# Side-chain swaps in a minibinder against an Imm1 family immunity protein

The target is an Imm1 family immunity protein from Allokutzneria.

Target sequence: MTAVLHAWYDVRDEDGEVLDGAEATDELLTRLAAQPGAVMVALFRATDLENYPPPIELFVGLGGGLDVGVMQCGDDDGVWASRAPENSEWEAVSYSYMGVGHDFPNNTVIPLVQIRAAVHEFAVTGMRPETVAWQRLR

Starting binder sequence: MIVLPLPPEAEGVARRFLRRLAAELPNPERIEVEDEDGERYEGLLFDPEDASPEARARAERIARYLERR

Co-folded model of the target and the binder:
């Protein structure tokens, strides 16, 4: 079975976008990263949406033509964010999800290549990706 | 009576979940909810005694989902 994700990032698209396979997923991430605005996309497995609400939700923040971003994962245990491999002294970063701004600590910013790997892992497992170091936000 | 709020930060897929839940309820009502700052947004009102056990369980799971936002 090909891993199919659904993506929400455009406030005018209540139905979301279907990502049929790894290539479609990568193309979306590339397109969003290249946009001048900083946005968040919510990613869900198609099978998890069928049995709503899903136990895990994954968010990715991208944009500005940058090769970095943030990840957030929510589950029954709490809300988790990516953790940078080194200490970061960058100021907080903000991403717009469906028109609403969300702030993240500057130590949540990780490489886009790592984000891609984590998203592909999530598409297969439906679980919080192990390719990312996580810290609890809430 | 139970109210499931849909604040702006929970739009998108959360709205889809509330629509699916509403289709499982006998007499759902769309209402307006006001937060502490006076901001108004959508909510789903229903009587849990009218809901099937499955719909009640679903509503509880959605409530926890919305609280994480």
């Amino acid at each position: 079975m090909t891993a199919v994700l659904h993506a929400w990032y455009d406030v005018r698209d209540e139905d979301g976008e279907v990502l049929d396979g790894a290539e479609a997923t990568d193309e979306l991430l590339t397109r969003l990263a290249a946009q001048p605005g900083a946005v968040m996309v919510a990613l869900f497995r198609a099978t998890d949406l069928e049995n709503y609400p899903p136990p895990i939700e994954l968010f990715v923040g991208l944009g500005g033509g940058l090769d970095v971003g943030v990840m957030q994962c929510g589950d029954d245990d709490g809300v988790w964010a990516s953790r940078a491999p080194e200490n970061s002294e960058w100021e907080a970063v903000s991403y717009s999800y469906m028109g609403v701004g969300h702030d993240f600590p500057n130590n949540t910013v990780i490489p886009l290549v790592q984000i891609r790997a984590a998203v592909h892992e999530f598409a297969v497992t439906g679980m919080r990706p192990e390719t990312v170091a996580w810290q609890r936000l809430r | 009576m139970i109210v499931l709020p849909l604040p702006p930060e929970a739009e998108g897929v959360a709205r889809r979940f509330l629509r699916r839940l509403a289709a499982e309820l006998p007499n759902p009502e769309r209402i307006e909810v006001e937060d502490e700052d006076g901001e108004r947004y959508e909510g789903l009102l229903f009587d849990p005694e009218d809901a099937s056990p499955e719909a009640r369980a679903r509503a509880e799971r959605i409530a926890r989902y919305l609280e994480r936002r």

All structures and effects on binding described here are computed, and none has been tested by experiment.

## Round 1: R58E and R68K

Variant R58E/R68K has lower predicted affinity than the starting design, which remains the current lead. In the binder's second helix, R58 packs against target Y52 and hydrogen-bonds to its backbone, while R68 forms a salt bridge with target D76 and contacts G74, D75 and R138. The variant has no reliable pose. Glutamate reverses a charge and lysine offers fewer hydrogen-bond donors than arginine, so either swap could be responsible.

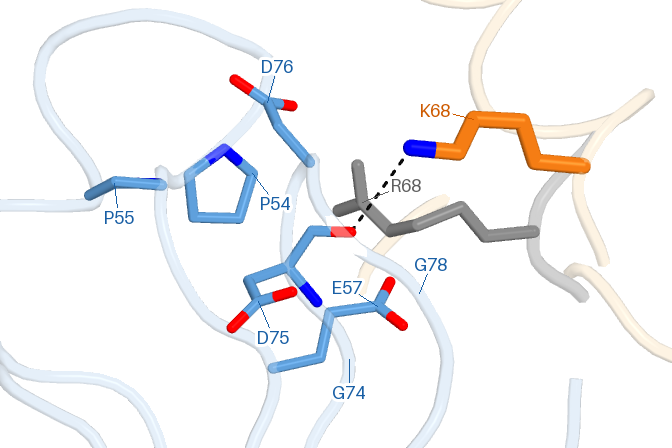
R68K near target G74, D75 and D76, with the old side chain gray, the new one orange and target residues blue. Dashes in these pictures mark polar contacts in a single prediction; the text counts only contacts that most of the models share.

## Round 2: E29R and R58A

If we introduce E29R and R58A, predicted binding holds steady, and neither is kept. Binder position 29, on a strand, has no lasting target contact with either residue. A58 still packs against target Y52 but cannot supply arginine's hydrogen bond, which therefore seems dispensable here. Binder L21 also loses its backbone bond to target Y52, and binder R68 its contact with target G74.

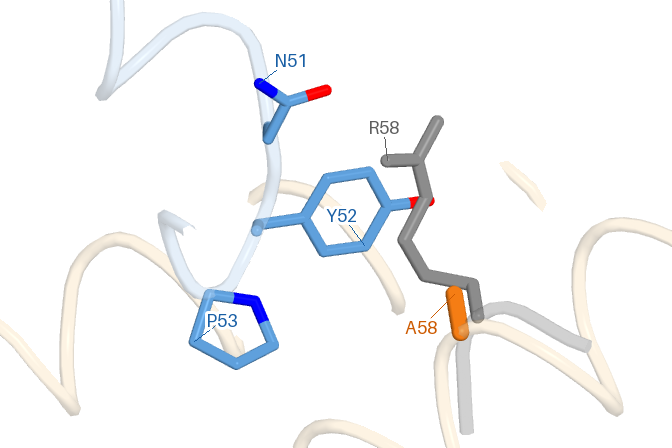
R58A beside target N51, Y52 and P53.

## Round 3: F17M

The predicted change in binding for F17M is negligible, so phenylalanine stays. From the binder's first helix, F17 rests against target L49, Y52, P53 and P54. Methionine keeps all but the L49 contact, suggesting that a flexible hydrophobic chain can cover this tyrosine- and proline-rich loop about as well as a ring.

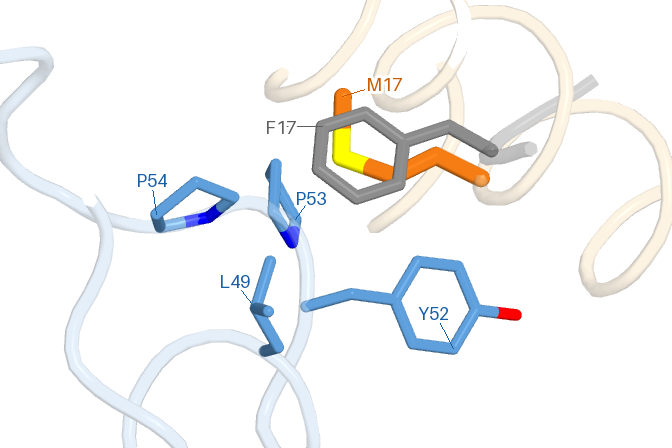
F17M among target L49, Y52, P53 and P54.

## Round 4: L21E

For L21E, the expectation is worse binding, and the swap is dropped. Binder L21, in the first helix, hydrogen-bonds to target Y52 through its backbone. Glutamate could in principle do the same, so that contact does not explain why the variant cannot be placed with confidence. Leucine may help hold the helix in position.

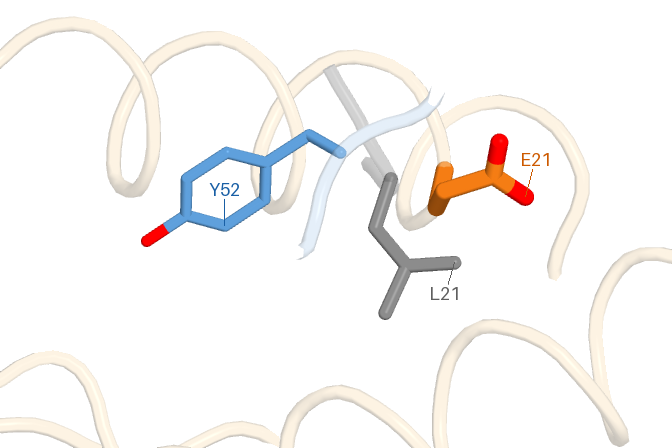
L21E beside target Y52.

## Round 5: F17Y and L21M

Variant F17Y/L21M, modelled against the target, shows a loss in affinity and is set aside. Both binder positions normally contact target Y52, and the variant settles into no dependable pose. Tyrosine adds a hydroxyl to a largely nonpolar contact, while methionine removes leucine's branched shape. Their effects cannot be separated.

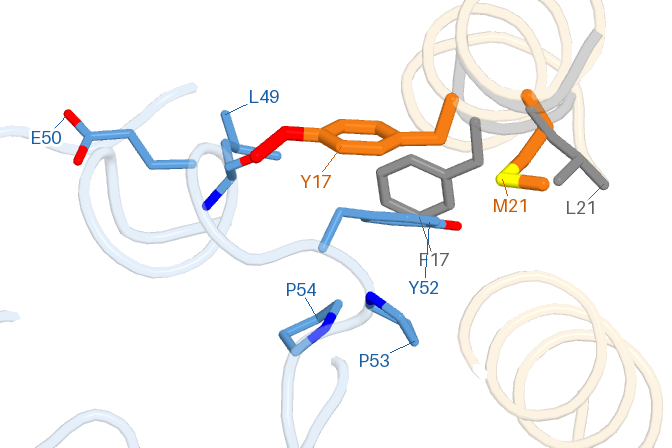
F17Y and L21M near target L49, Y52, P53 and P54.

## Round 6: I62L and Y65W

With I62L and Y65W present, the binder's hold is predicted to tighten, and this variant becomes the current lead. Both lie in the binder's second helix. Y65 packs against target P53 and E57 and hydrogen-bonds to E57; tryptophan preserves these contacts and also reaches target F44 and P54. Binder L62 keeps isoleucine's contact with target P53 but loses Y52. The broader indole ring is a plausible source of the gain, although leucine's greater preference for helices may contribute.

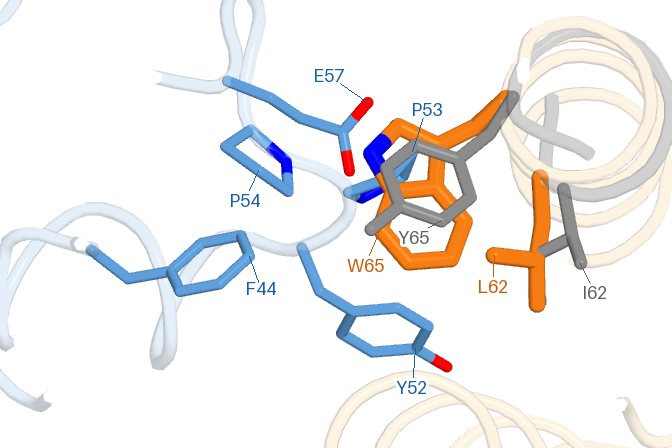
I62L and Y65W against target F44, Y52, P53, P54 and E57.

## Round 7: E11D

Variant E11D has higher predicted affinity than the current lead and replaces it. Glutamate in this binder loop only grazes target Y97 and M98. Aspartate packs against both and against W8, and hydrogen-bonds to Y97. The shorter chain apparently seats its carboxylate well enough to offset the like charge of nearby target E57. Elsewhere, binder R68 and R69 gain contacts with target V79 and R138, respectively, while binder F17, R20 and R58 lose some along the target's L49–Y52 stretch.

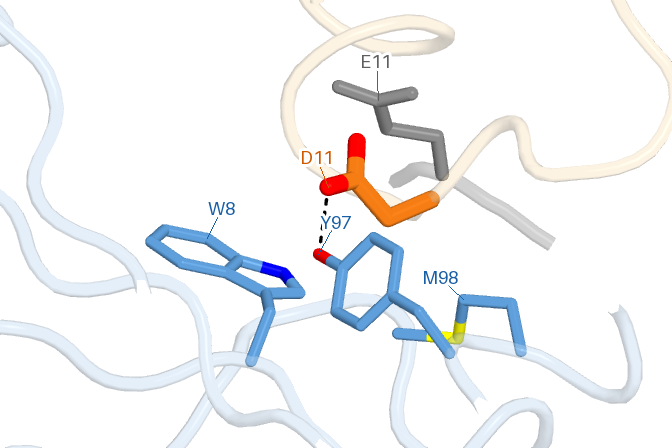
E11D beside target W8, Y97 and M98.

## Round 8: D11H

If we introduce D11H, the models show looser binding, so aspartate is retained. Histidine makes no persistent target contact, giving up the packing on target W8, Y97 and M98 and the hydrogen bond to Y97. Binder F17, R20 and R58 recover their lost contacts, but evidently not to the same benefit. The site seems to suit a compact hydrogen-bond acceptor better than a ring.

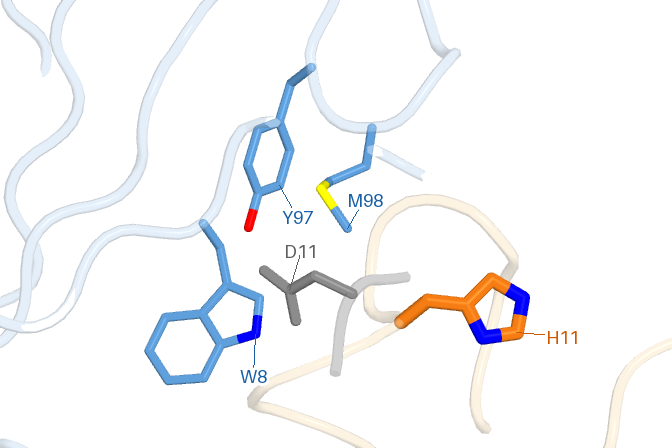
D11H near target W8, Y97 and M98.

## Round 9: F17W and W65Y

The predicted change in binding for F17W with W65Y is a large decrease, and both are discarded. In the current lead, binder F17 lies against target Y52 and P54, and binder W65 against target F44, P53 and P54. No credible pose emerges for the variant. Tyrosine at 65 allowed a defined complex in the starting design, which casts suspicion on crowding by tryptophan at 17, but neither swap is isolated.

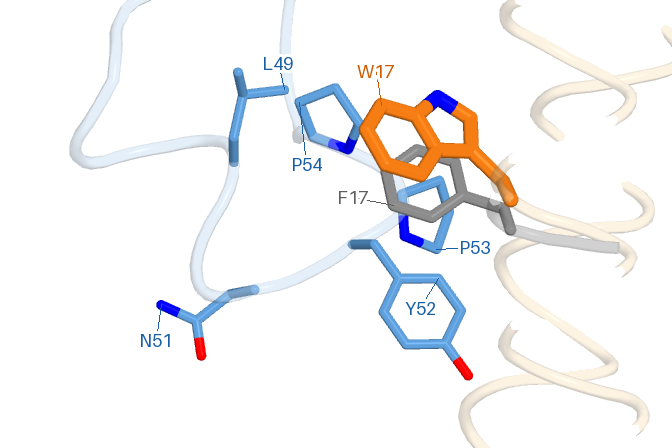
F17W near target L49, Y52, P53 and P54.

## Round 10: R58Y

For R58Y, binding is expected to stay about the same, and the current lead stands. Arginine and tyrosine both pack against target Y52. Binder R15 adds packing on target E14, and binder R61 a hydrogen bond to the backbone of target Y52, with no clear benefit. Together with the earlier alanine variant, this suggests that position 58 needs neither a positive charge nor a particular size.

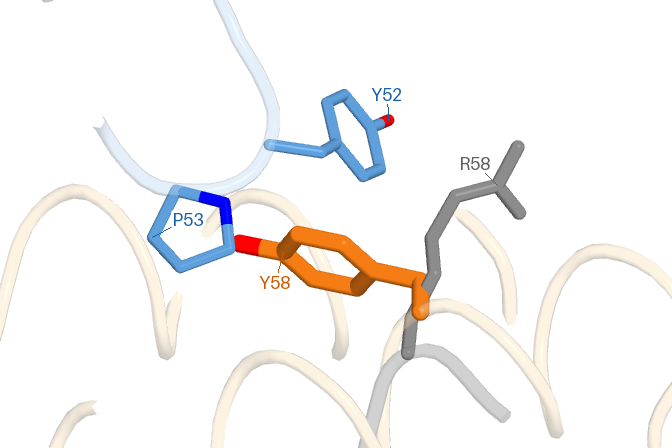
R58Y beside target Y52 and P53.

## Round 11: D11V and R68Y

Variant D11V/R68Y loses affinity when modelled against the target and is not carried forward. Binder V11 touches only target M98 and cannot hydrogen-bond to Y97. Binder Y68 merely brushes target V79, forfeiting arginine's salt bridge to D76 and the bonds to D75 and R138. Binder W65 and R69 also lose contacts, while F17, R20 and R58 regain some. Both swaps remove polar interactions, so the cost may be shared.

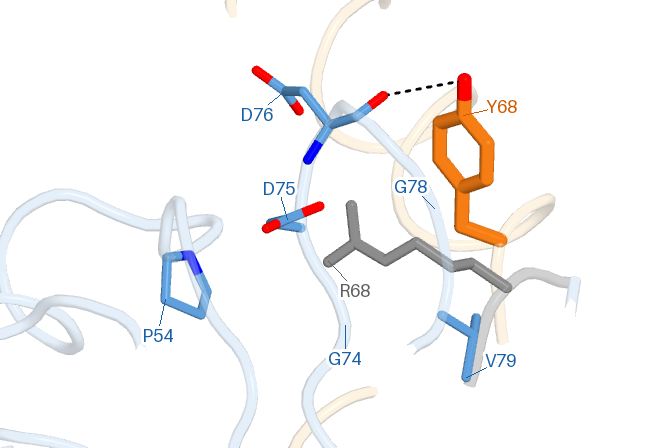
R68Y near target D75, D76 and V79.

## Round 12: R15Y and L21R

With R15Y and L21R present, the binder's hold is predicted to loosen sharply, and the pair is rejected. The variant's placement is uncertain. Tyrosine cannot replace the salt bridge from binder R15, in the first helix, to target E14. Arginine at binder position 21 again substitutes a charge for leucine beside target Y52, as glutamate did. Either could account for the loss.

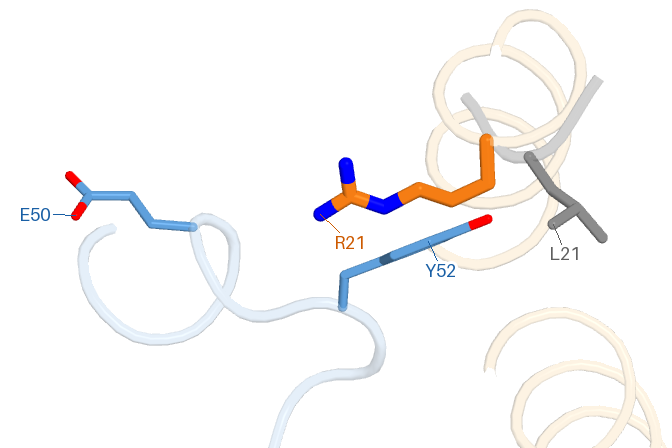
L21R near target E50 and Y52, with the variant superimposed on the earlier design's pose.

## Round 13: R30D

Variant R30D has higher predicted affinity and becomes the current lead. Neither residue at this binder strand position makes a stable target contact, so the effect is presumably indirect, through the fold or overall charge. Binder F17 gains packing on target F44 and L49, and binder R20 a bond to the backbone of target E50. Binder D11, R68 and R69 lose contacts with target W8, V79 and R138, respectively. These shifts offer no clear explanation.

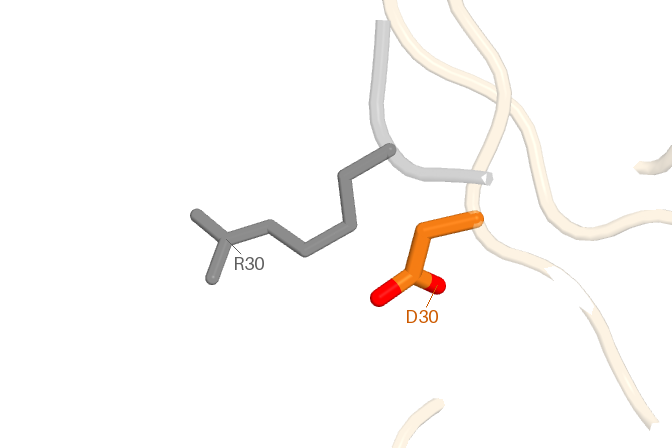
R30D, with no target residue close enough to be drawn.

## Round 14: R20G and R69V

If we introduce R20G and R69V, predicted binding becomes much looser, and the current lead is unchanged. Binder R20, in the first helix, hydrogen-bonds to the backbone of target L49 and E50 and packs against Y52. The binder's terminal R69 forms a salt bridge with target E57 and a hydrogen bond with Y97. The variant has no well-defined pose. Neither replacement can make these polar side-chain contacts, and glycine may also destabilize the helix.

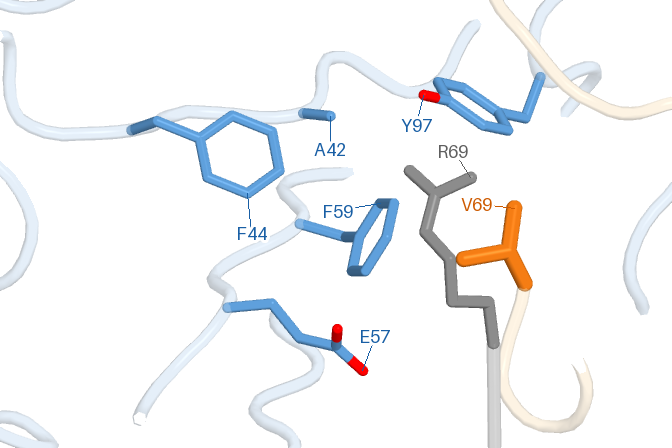
R69V near target F44, E57, F59 and Y97.

## Round 15: R20W and R61F

The predicted change in binding for R20W with R61F is a steep decrease, so both arginines remain. Binder R61, in the second helix, packs against target P53, while binder R20 bonds to the backbone of target L49 and E50. The variant cannot be positioned reliably. Rigid aromatic rings probably lack the reach and hydrogen-bond donors that suit this stretch of backbone, though the responsible position is unresolved.

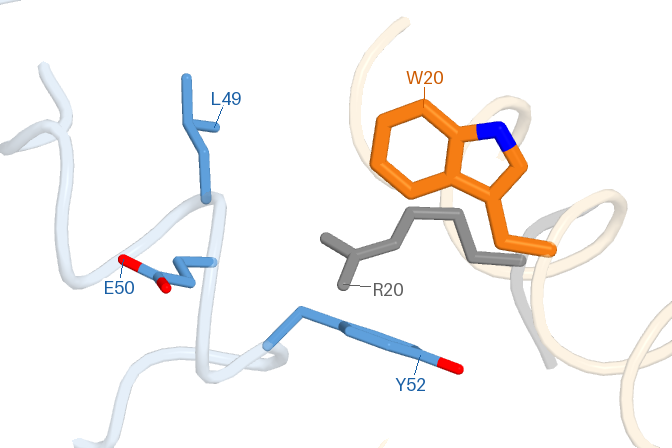
R20W near target L49, E50 and Y52, with the variant overlaid on the earlier design's pose.

## Round 16: L4I and E36P

For L4I with E36P, the expectation is better binding, and both enter the current lead. Neither binder position holds a target contact before or after. Isoleucine generally suits strands such as the one containing position 4, and proline may stiffen the loop at 36. Binder R69 regains its backbone bond to target R138 but loses its bond to Y97, while binder F17 and R68 lose contacts with target F44 and P55, respectively. The contacts do not account for the gain.

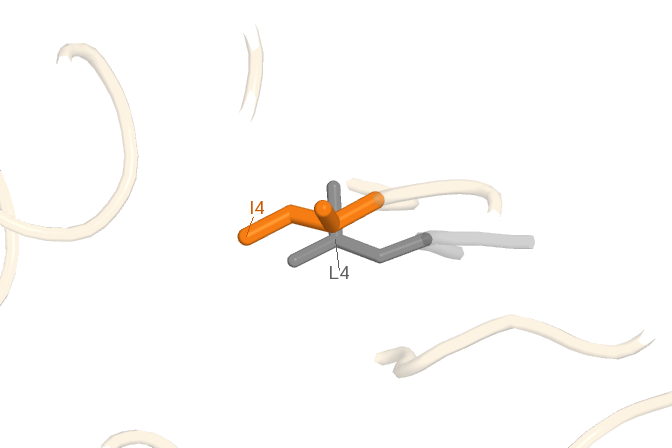
L4I, with no target residue near enough to be shown.

## Round 17: P7G and E42P

Variant P7G/E42P, modelled against the target, gains affinity and takes over as the current lead. Binder positions 7, in a loop, and 42, in a strand, have no steady target contacts in either form. Binder E9, however, gains packing on target Y97 and a hydrogen bond to H102, and binder R19 forms a salt bridge with target E14. Binder F17 and L62 lose contact with target P53, and binder W65 its hydrogen bond to target E57. Glycine might let the loop carrying E9 settle more closely, but its effect cannot be separated from proline's.

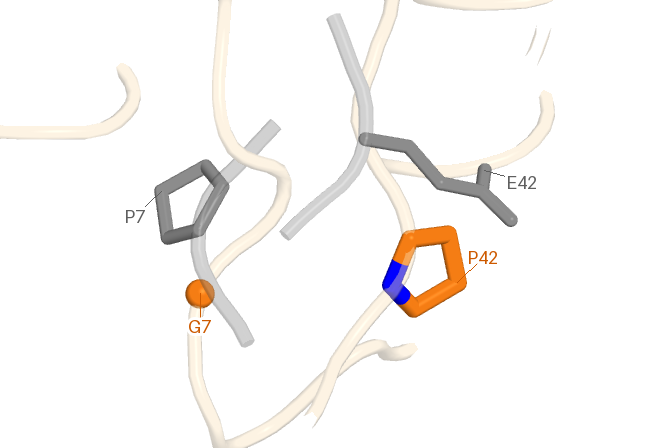
P7G and E42P, with no target residue within drawing range.

## Round 18: E9D and E24P

With E9D and E24P present, the binder's hold is predicted to loosen greatly, and neither is adopted. Binder E9 packs against target Y97, M98 and V100 and hydrogen-bonds to H102, while binder E24 hydrogen-bonds to target Y52. No trustworthy pose is found for the variant. Aspartate may be too short at 9, whereas proline at 24 removes a hydrogen-bonding side chain and may distort the first helix.

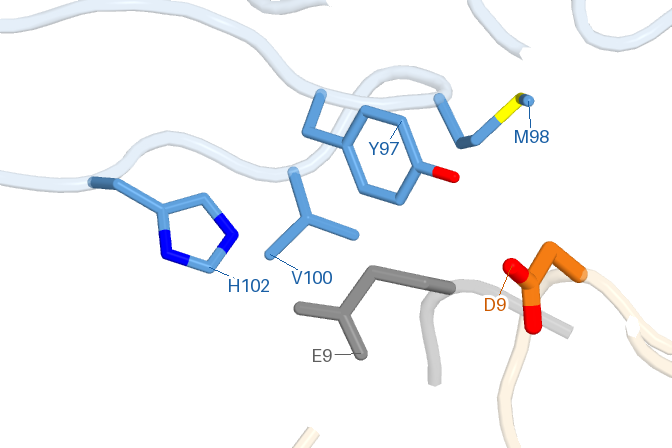
E9D near target Y97, M98, V100 and H102, with the variant placed on the earlier design's pose.

## Round 19: V13R and R58A

Variant V13R/R58A has far lower predicted affinity than the current lead and is dropped. Binder V13, in the first helix, packs against target W8 and F44, and binder R58 packs and hydrogen-bonds at target Y52. The variant lacks a convincing pose. Because R58A was tolerated in an earlier background, the likelier cause is V13R, which puts a long, charged chain where a small hydrophobic one fits.

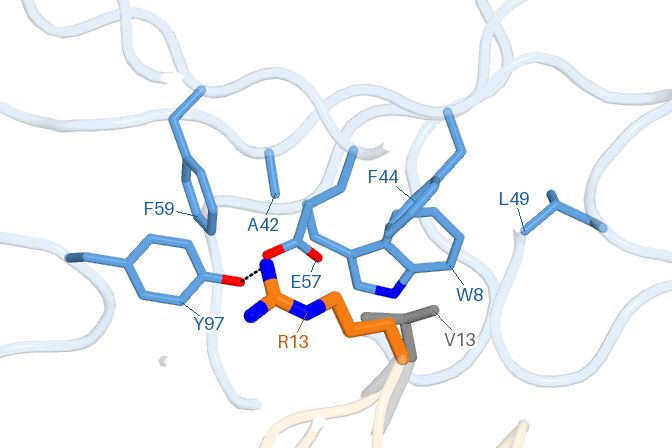
V13R among target W8, F44, L49 and Y97.

## The final design

The best design overall is the one from round 17. It carries L4I, P7G, E11D, R30D, E36P, E42P, I62L and Y65W, has a confidently modelled interface, and is predicted to bind far better than the starting design.

Final binder sequence: MIVIPLGPEADGVARRFLRRLAAELPNPEDIEVEDPDGERYPGLLFDPEDASPEARARAERLARWLERR

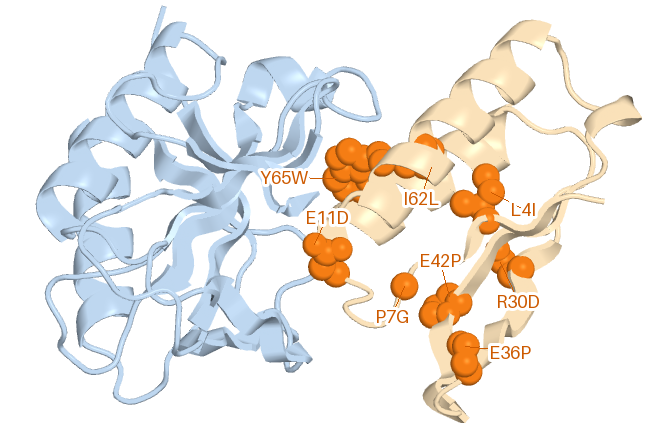
The final complex, with the target pale blue, the binder pale orange and side chains that differ from the start as orange spheres.

## What this target wants from a binder

The predictions favor a hydrophobic center: a small nonpolar residue at binder position 13 against target W8 and F44, phenylalanine or methionine at 17 against the target's Y52–P54 loop, and leucine at 21 beside target Y52. They also favor tryptophan at binder position 65, spanning target F44, P53, P54 and E57, in combination with leucine at 62.

Around this center, the favored designs use polar side chains of suitable reach. Aspartate at binder position 11 bonds to target Y97, while binder glutamates at 9 and 24 bond to target H102 and Y52, respectively. Binder arginines meet target E14 from positions 15 and 19, the L49 and E50 backbone from 20, P53 from 61, D76 from 68 and E57 from 69. Only position 11 among these is tested alone, so the others' importance is inferred. Binder position 58 is more permissive, and swaps away from the interface can also improve predicted binding.

The predictions argue against a charge at binder position 21 and against replacing aspartate at 11. More tentatively, since the evidence comes from paired swaps, they disfavor a charge at 13, rings larger than phenylalanine at 17, proline at 24, and removing the arginines that bond to the target's acidic residues or to its L49 and E50 backbone.